Biochemist: What sort of surface does this nanobody cover on its target, a DUF2750 domain-containing protein from Streptomyces?

The target sequence is: MGEAEAARAYGRYPELLPEFVRDARGEDGRQVVVLRWEESQELARLSLSRFPAWNSVSLDWSAVPPVESVEWDDGAGFAAVLRRYGAGADAVVVFWGDLSVPTVVMPVDVAVRRAAELWDVGPEFWTYPLDGDVLVEARWGSPVVVGRIPSDPAQAPAPVP

The starting nanobody is: QVQLQESGGGLVQAGGSLRLSCTTSGFTSSKLIISWFRQAPGEEREFVGAILVIVGRTDYADSVEGRFTISRDNAKNTFYLQMNSLKTEDTAVYYCARPRELRFGSRSEADYGVWGQGTQVTVSS

The predicted pose of the binder on its target:
Amino acid sequence: MGEAEAARAYGRYPELLPEFVRDARGEDGRQVVVLRWEESQELARLSLSRFPAWNSVSLDWSAVPPVESVEWDDGAGFAAVLRRYGAGADAVVVFWGDLSVPTVVMPVDVAVRRAAELWDVGPEFWTYPLDGDVLVEARWGSPVVVGRIPSDPAQAPAPVP
Amino acid sequence: QVQLQESGGGLVQAGGSLRLSCTTSGFTSSKLIISWFRQAPGEEREFVGAILVIVGRTDYADSVEGRFTISRDNAKNTFYLQMNSLKTEDTAVYYCARPRELRFGSRSEADYGVWGQGTQVTVSS
């Protein structure tokens, strides 16, 4: 998919975001920022896009071995990973495998509290604790994977899901 | 605790330009939203503009759109308000502020919890 085609597809269905995000009157939803395509790409270039990938939704963990893998158990494992790796960050970026769902930024504690609802959006997503050095992959039927963001962008193809 | 300090205010003729600075003290230079407000004597604080720091998204009050620009020095915890084509009605004390919650675009001063001390801008005709 070309860059211009991806930009047109991006964020087309914001109604697929979790209910708490769409509830602008809710305490947690008011703390979520929905990103534009260009903003999402900028943050992806600092994180998700630096990882080698087999395709738009599958990172190549053989090329960048994970620093941690944690069993998924109704969100507790994901929440624990976010607490550990997000402790120094104010917010996380959430990139969805479905490009039509827009990228969001939210406080770490909101993401921890709402982990199960983030999971329900689709089969995979990635979280990037801002200014951190890790990316967290969540995928249905798989362990939660933590990877150190490669410092050399020459290794990473630039596809953004 | 994060603190904000404005500087760069002064006296300028109508049609002129001035650049204000907002320096953050504290650790988190990549945070998140910085807004500018202004207050003329006897009035409430009025929203001027905001920047979502991590991606550079800006929002401006209609009264300053096209004349004022918010930017960031990526190497420092400093944010700028570039004010061009100044008018006498721009005379005010200017404040930078951070919201209590991660909420971009709020124009209500009540949503902001950290404020600087202010810097006076006076535009003479």
């Amino acid at each position: 998919m070309g860059e211009a085609e991806a930009a047109r597809a991006y964020g087309r269905y914001p109604e697929l975001l979790p209910e708490f995000v769409r509830d602008a009157r809710g305490e947690d939803g008011r703390q979520v920022v929905v990103l534009r395509w260009e903003e999402s790409q900028e943050l992806a270039r600092l994180s998700l896009s630096r990882f080698p990938a087999w395709n738009s939704v599958s990172l190549d963990w053989s090329a960048v071995p994970p620093v941690e893998s944690v069993e998924w158990d109704d969100g507790a494992g994901f929440a624990a990973v976010l607490r550990r790796y997000g402790a120094g960050a104010d917010a996380v970026v959430v990139f969805w495998g479905d490009l039509s769902v827009p990228t969001v930024v939210m406080p770490v504690d909101v993401a921890v509290r709402r982990a199960a609802e983030l999971w329900d959006v689709g089969p995979e997503f990635w979280t990037y604790p801002l200014d951190g050095d890790v990316l967290v992959e969540a995928r249905w039927g798989s362990p939660v994977v933590v990877g150190r963001i490669p410092s050399d962008p020459a290794q990473a193809p630039a596809p953004v899901p | 605790q994060v603190q904000l300090q404005e500087s760069g205010g002064g006296l300028v003729q109508a049609g002129g330009s001035l650049r204000l600075s907002c320096t953050t003290s504290g650790f988190t230079s990549s945070k998140l939203i910085i807004s500018w407000f202004r207050q003329a004597p006897g009035e409430e604080r009025e929203f001027v503009g905001a920047i979502l720091v991590i991606v550079g998204r800006t929002d401006y009050a209609d009264s300053v759109e096209g004349r004022f620009t918010i930017s960031r020095d990526n190497a420092k915890n400093t944010f700028y308000l570039q004010m061009n084509s100044l008018k006498t009605e721009d005379t005010a004390v200017y404040y930078c502020a951070r919201p209590r919650e991660l909420r971009f675009g709020s124009r209500s001063e009540a949503d902001y919890g950290v404020w600087g001390q202010g810097t006076q801008v006076t535009v003479s005709s």

Structural biologist: It covers a patch of helix, strand and loop where hydrophobic and charged side chains lie close together. The structures are computed, and every effect on binding is a judgment drawn from a model's assessment of the interface, with nothing measured. Residues are numbered sequentially along each chain, without an antibody numbering scheme.

Biochemist: The first candidate has glutamate in place of Val55, in the nanobody's CDR2 loop. What happens?

Structural biologist: Val55 rests against Glu39 and Leu43 on a target helix. The mutation is expected to hurt badly, and the model finds no reliable placement for the nanobody. A likely reason is that it brings a negative charge up against both an acidic side chain and a hydrophobic one.

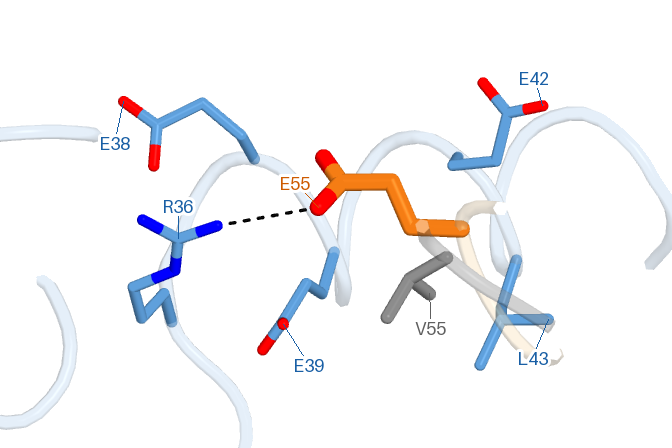
Glutamate in place of Val55 near target Glu39 and Leu43, with the old side chain gray, the new one orange and target residues blue. Here and below, any dashes link polar atoms that lie close in one sampled model; a bond that most other predictions lack is treated as absent in the text.

Biochemist: What about isoleucine in place of Arg57, in the same loop?

Structural biologist: Arg57 hydrogen-bonds to the backbone of target Val34, forms a salt bridge with Glu39, and lies against both Glu39 and the similarly charged Arg36. Predicted binding is greatly reduced, with no convincing bound arrangement. Isoleucine can supply neither the hydrogen bond nor the salt bridge, which probably outweighs any relief from repulsion.

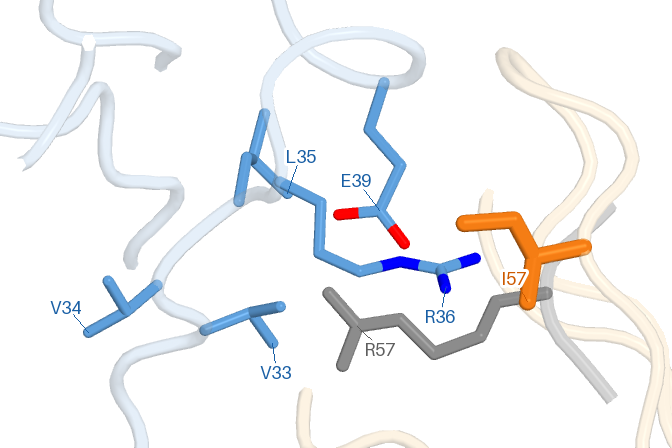
Isoleucine in place of Arg57, beside target Val34, Arg36 and Glu39.

Biochemist: And tryptophan in place of Arg57?

Structural biologist: The same links to target Val34 and Glu39 are at stake. This too is expected to hurt severely, and the complex becomes uncertain. Tryptophan offers bulk and a hydrogen-bond donor, but apparently cannot stand in for a flexible side chain with a positive tip.

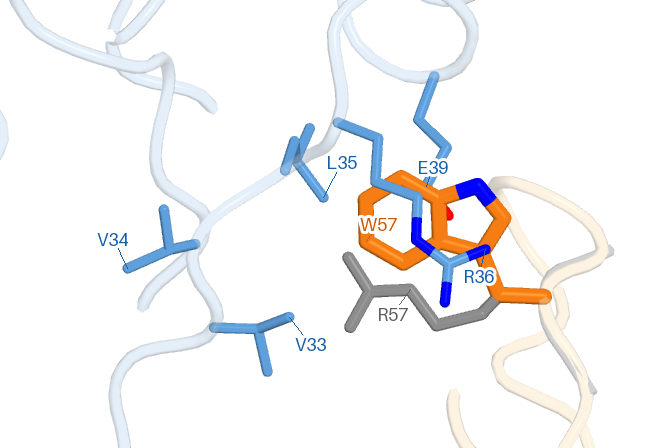
Tryptophan in place of Arg57, overlaid on the parent pose near target Val34 and Glu39.

Biochemist: In CDR3, how does histidine in place of Arg103 fare, together with tyrosine in place of Phe104?

Structural biologist: Arg103 sits near another positive charge, target Arg30, while Phe104 only grazes target Val33. Predicted binding is greatly improved, and this candidate becomes the parent sequence. His103 settles against Arg30, Tyr104 still just brushes Val33, and nanobody Arg57 stops packing against target Glu39 but keeps the salt bridge. A mostly neutral histidine plausibly removes repulsion, though the two mutations' contributions cannot be separated.

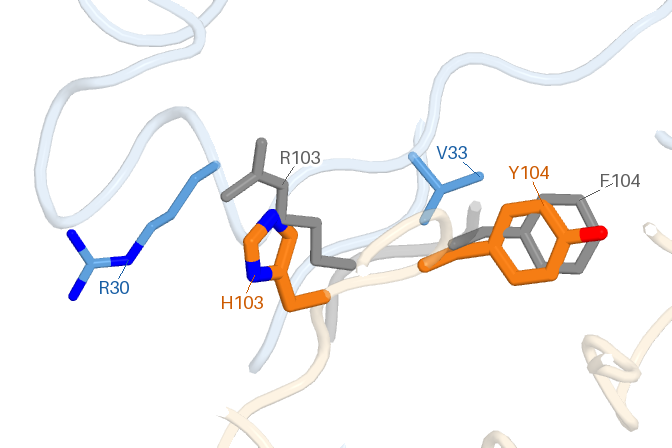
Histidine in place of Arg103 and tyrosine in place of Phe104, with target Arg30 and Val33.

Biochemist: What does arginine in place of Lys31 do in CDR1?

Structural biologist: Lys31 makes glancing contact with target Leu130. Predicted binding is essentially unchanged, so the lysine stays. The arginine does form a salt bridge with target Asp90, but such pairs often gain little once the cost of shedding water is paid, which may apply here.

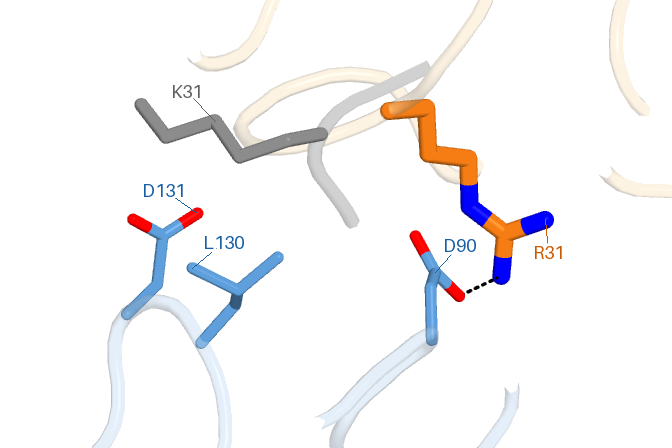
Arginine in place of Lys31, near target Asp90, Leu130 and Asp131.

Biochemist: And phenylalanine in place of Leu102, in CDR3?

Structural biologist: In the parent sequence, Leu102 lies against target Met106 and Pro107. The mutation is expected to help, and it is carried forward alongside His103 and Tyr104. The ring contacts target Val33, Val105 and Pro107, suggesting that a broad, flat side chain spans this hydrophobic patch better than leucine does.

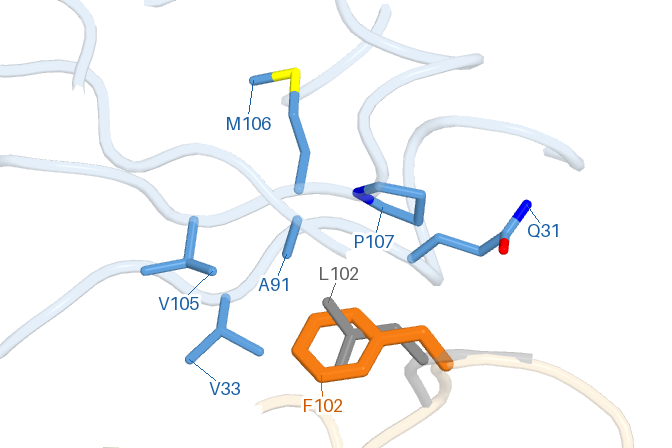
Phenylalanine in place of Leu102, among target Val33, Val105, Met106 and Pro107.

Biochemist: Suppose we have isoleucine in place of Val55 and arginine in place of Glu101.

Structural biologist: Val55 meets target Glu39 and Leu43, and Glu101, in CDR3, leans on target Gln31. Predicted binding is reduced. Ile55 keeps the valine's partners, while Arg101 hydrogen-bonds to Gln31 and pairs with target Asp109, but approaches the target's positive Arg113. Packing shifts elsewhere too: nanobody Ile54 trades target Val105 for Leu43, and nanobody Lys31 leaves target Asp90. Either mutation could be responsible for the setback.

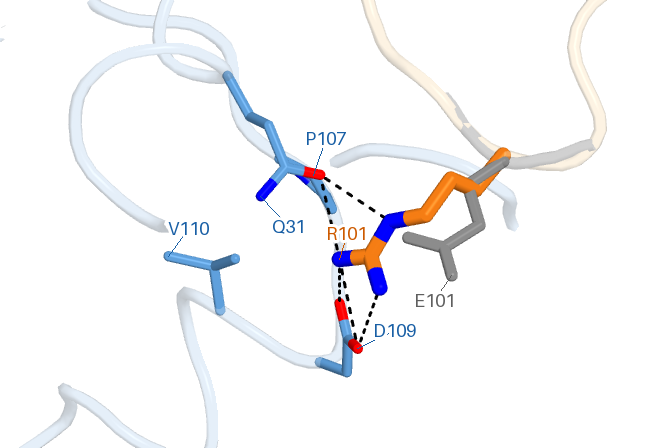
Arginine in place of Glu101 near target Gln31 and Asp109, with the parent overlaid on the new pose.

Biochemist: What does isoleucine in place of Val55 do alone?

Structural biologist: The valine's neighbors are again target Glu39 and Leu43. On its own, the mutation is expected to hurt. Isoleucine touches the same residues, so the contacts don't explain the loss. Perhaps there is little room for an extra carbon against the helix.

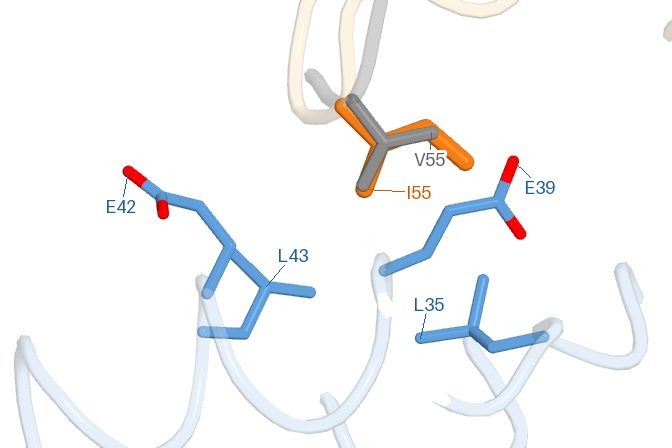
Isoleucine in place of Val55, facing target Glu39 and Leu43.

Biochemist: And isoleucine in place of Val55 with aspartate in place of Ser108?

Structural biologist: Val55 sits on that helix, whereas Ser108, in CDR3, has no consistent target partner. Again, predicted binding is reduced. Ile55 now reaches target Leu35 as well, Asp108 finds no stable contact, and nanobody Ser30 loses its hydrogen bond to target Asp131. The isoleucine alone could account for the result.

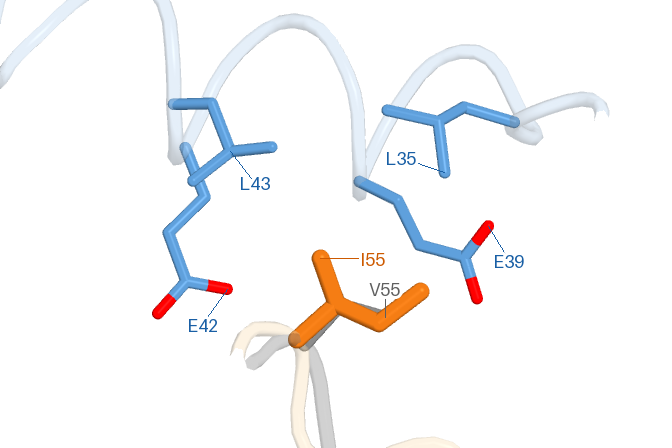
Isoleucine in place of Val55, with target Leu35, Glu39 and Leu43.

Biochemist: How about tyrosine in place of Arg57?

Structural biologist: Here Arg57 still links the target's Val34 backbone and Glu39 while resting on Arg36. Predicted binding is sharply reduced, and no dependable pose emerges. Tyrosine's hydroxyl can donate a hydrogen bond, but the side chain presumably lacks the charge and geometry to serve both partners.

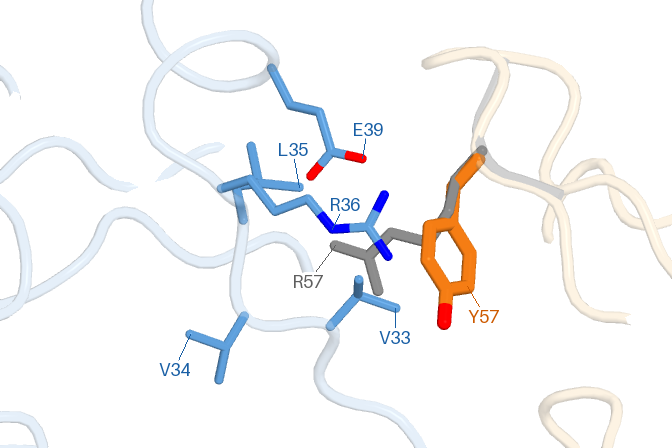
Tyrosine in place of Arg57, overlaid on the parent pose beside target Val34, Arg36 and Glu39.

Biochemist: Another candidate has tryptophan in place of Val55 and aspartate in place of Arg57. What follows?

Structural biologist: Both original residues contact target Glu39, one through packing and the other through charge. The pair is expected to hurt greatly, and the model cannot settle on a complex. Tryptophan may crowd the helix, while aspartate would turn attraction to Glu39 into repulsion. Either might suffice.

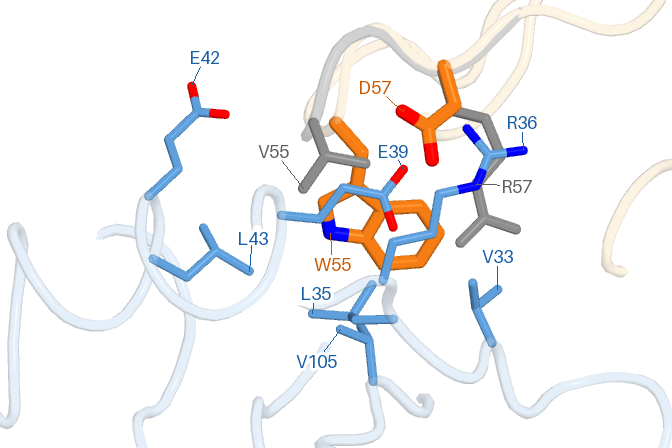
Tryptophan in place of Val55 and aspartate in place of Arg57, overlaid on the parent pose near target Arg36, Glu39 and Leu43.

Biochemist: What of valine in place of Ile54, with arginine in place of Glu101?

Structural biologist: Ile54, in CDR2, nestles against target Val105 and Leu130, and Glu101 touches target Gln31. Predicted binding is reduced for this candidate. Val54 keeps Leu130 and exchanges Val105 for Leu43, while Arg101 stays on Gln31 and forms a salt bridge with target Glu27. The nanobody also gains hydrogen bonds from its Phe102 backbone to Gln31 and from His103 to Glu27, and its Asp111 pairs with target Arg30. These added polar contacts leave the decline unexplained.

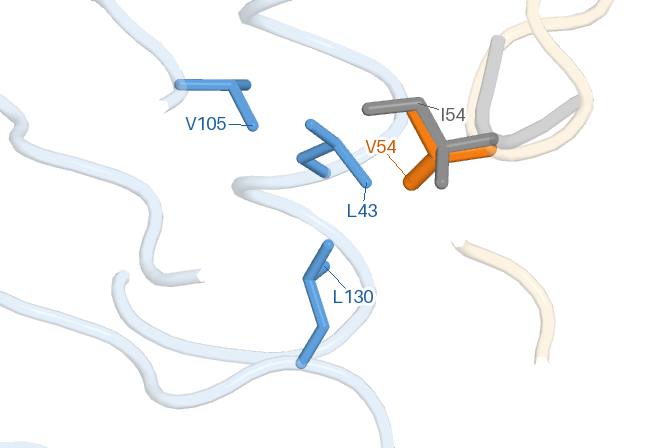
Valine in place of Ile54, near target Leu43, Val105 and Leu130.

Biochemist: And alanine in place of Leu52, plus glycine in place of Arg57?

Structural biologist: Leu52, also in CDR2, covers target Val33, next to the Val34 backbone that Arg57 holds. Together the mutations are expected to hurt a great deal, leaving no trustworthy pose. They strip away both hydrophobic and polar side-chain atoms. Losing the arginine could be enough, so this says little about Leu52 itself.

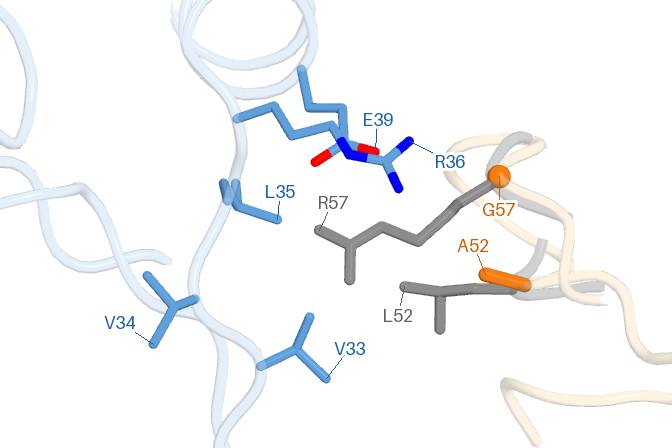
Alanine in place of Leu52 and glycine in place of Arg57, overlaid on the parent pose by target Val33, Val34 and Glu39.

Biochemist: What happens with only valine in place of Ile54?

Structural biologist: This shortens the side chain lying on target Val105 and Leu130. Predicted binding is about unchanged, and the parent sequence keeps Ile54. Valine contacts target Leu43 and Leu130, apparently a fair hydrophobic exchange. That points to Arg101 as the likely liability when the two mutations are combined.

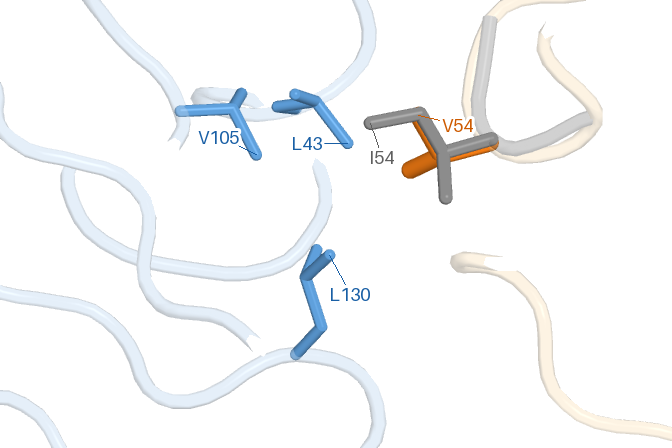
Valine in place of Ile54, with target Leu43, Val105 and Leu130 around it.

Biochemist: How does methionine in place of Ile34 do, alongside glycine in place of Val55?

Structural biologist: The nanobody's Ile34, in CDR1, has no persistent target contact, while Val55 rests on target Glu39 and Leu43. Predicted binding is much reduced, and the nanobody's position is unresolved. Glycine removes the packing side chain and may loosen CDR2, though methionine could also disturb the nanobody's own structure.

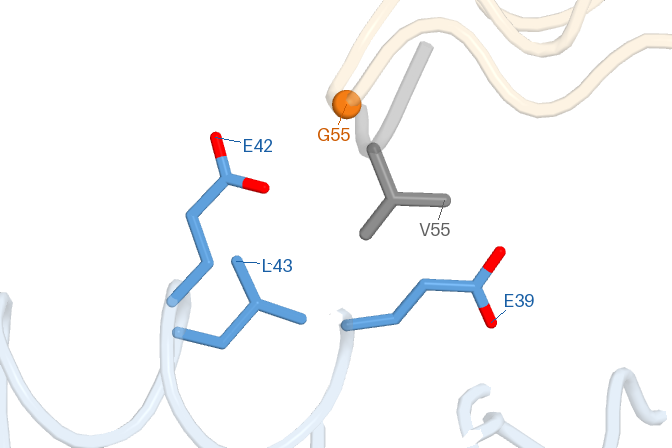
Glycine in place of Val55, overlaid on the parent pose against target Glu39, Glu42 and Leu43.

Biochemist: What about combining valine in place of Ile54 with tyrosine in place of Arg57?

Structural biologist: Ile54 contacts target Val105 and Leu130, and Arg57 engages target Val34, Arg36 and Glu39. The combination is expected to hurt severely, with no credible pose to inspect. Since valine alone is about neutral and tyrosine alone is very damaging, replacing the arginine is the probable cause.

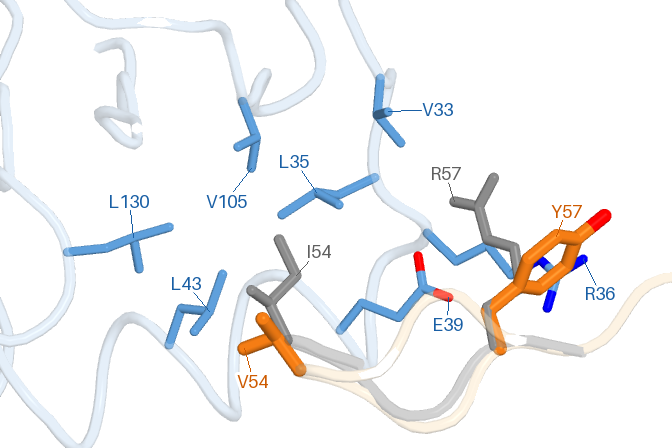
Valine in place of Ile54 and tyrosine in place of Arg57, overlaid on the parent pose near target Glu39, Val105 and Leu130.

Biochemist: And asparagine in place of Thr28, with methionine in place of Tyr104?

Structural biologist: Thr28, in CDR1, skims target Asp131, and Tyr104 lightly touches target Val33. Predicted binding is greatly reduced. Asn28 remains marginal and Met104 packs more fully against Val33, but nanobody Glu101 and His103 lose their contacts with target Gln31 and Arg30, respectively. The aromatic ring may help hold CDR3 in shape, although the asparagine cannot be ruled out.

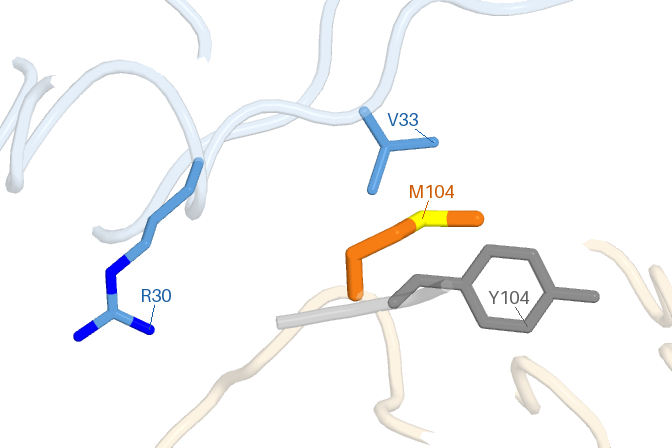
Methionine in place of Tyr104, near target Arg30 and Val33.

Biochemist: What comes of leucine in place of Phe102 and glutamate in place of Tyr104?

Structural biologist: Phe102 spreads over target Val33, Val105 and Pro107, with Tyr104 at the edge of Val33. These mutations are expected to hurt badly. Leu102 retains only Pro107. Glu104 contacts Val33 and hydrogen-bonds to the target's Val34 backbone, yet nanobody Leu52 comes off Val33 and His103 off target Arg30. Undoing the phenylalanine's gain probably explains part of the loss, and removing the tyrosine may again unsettle the loop.

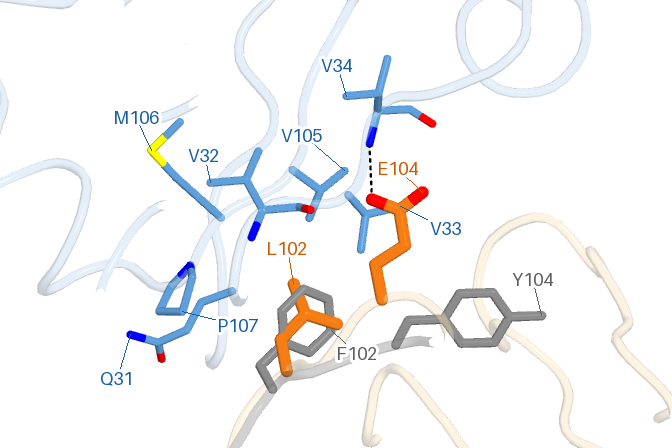
Leucine in place of Phe102 and glutamate in place of Tyr104, with target Val33, Val34, Val105 and Pro107.

Biochemist: Which candidate comes out best overall?

Structural biologist: The one with phenylalanine in place of Leu102, histidine in place of Arg103 and tyrosine in place of Phe104. Its predicted binding is greatly improved over the start, and the modelled interface carries moderate confidence.

Its sequence is: QVQLQESGGGLVQAGGSLRLSCTTSGFTSSKLIISWFRQAPGEEREFVGAILVIVGRTDYADSVEGRFTISRDNAKNTFYLQMNSLKTEDTAVYYCARPREFHYGSRSEADYGVWGQGTQVTVSS

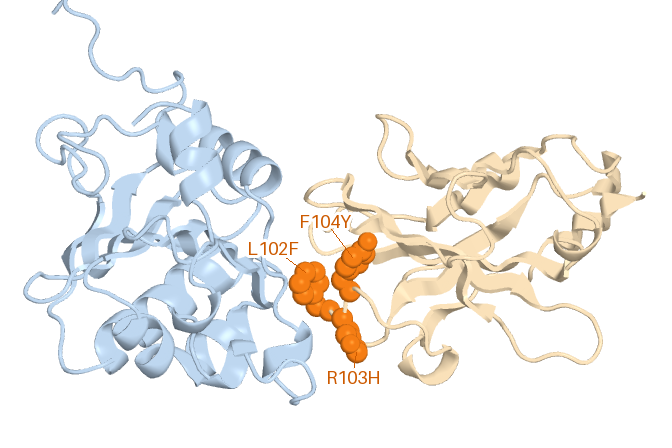
The whole final complex, with the target pale blue, the nanobody pale orange and side chains that differ from the start as orange spheres.

Biochemist: So what does this target want from a binder?

Structural biologist: In CDR2, the predictions favor arginine at 57, reaching the target's Val34 backbone and Glu39, and a compact valine at 55 against target Glu39 and Leu43. Position 54 accepts isoleucine or valine beside target Leu130. In CDR3, they favor phenylalanine at 102 over target Val33, Val105 and Pro107, and histidine at 103 beside target Arg30, together with tyrosine at 104, whose role may be structural. CDR1 adds hydrogen bonds from Ser29 to target Asp90 and from Ser30 to target Asp131, though no candidate varies those serines.

The predictions argue against replacing Arg57 or putting a larger or acidic residue at 55. Less directly, because the mutations come in pairs, they disfavor glycine at 55, arginine at 101 or 103, and loss of the ring at 104. Extra salt bridges alone are no reason to expect tighter binding here.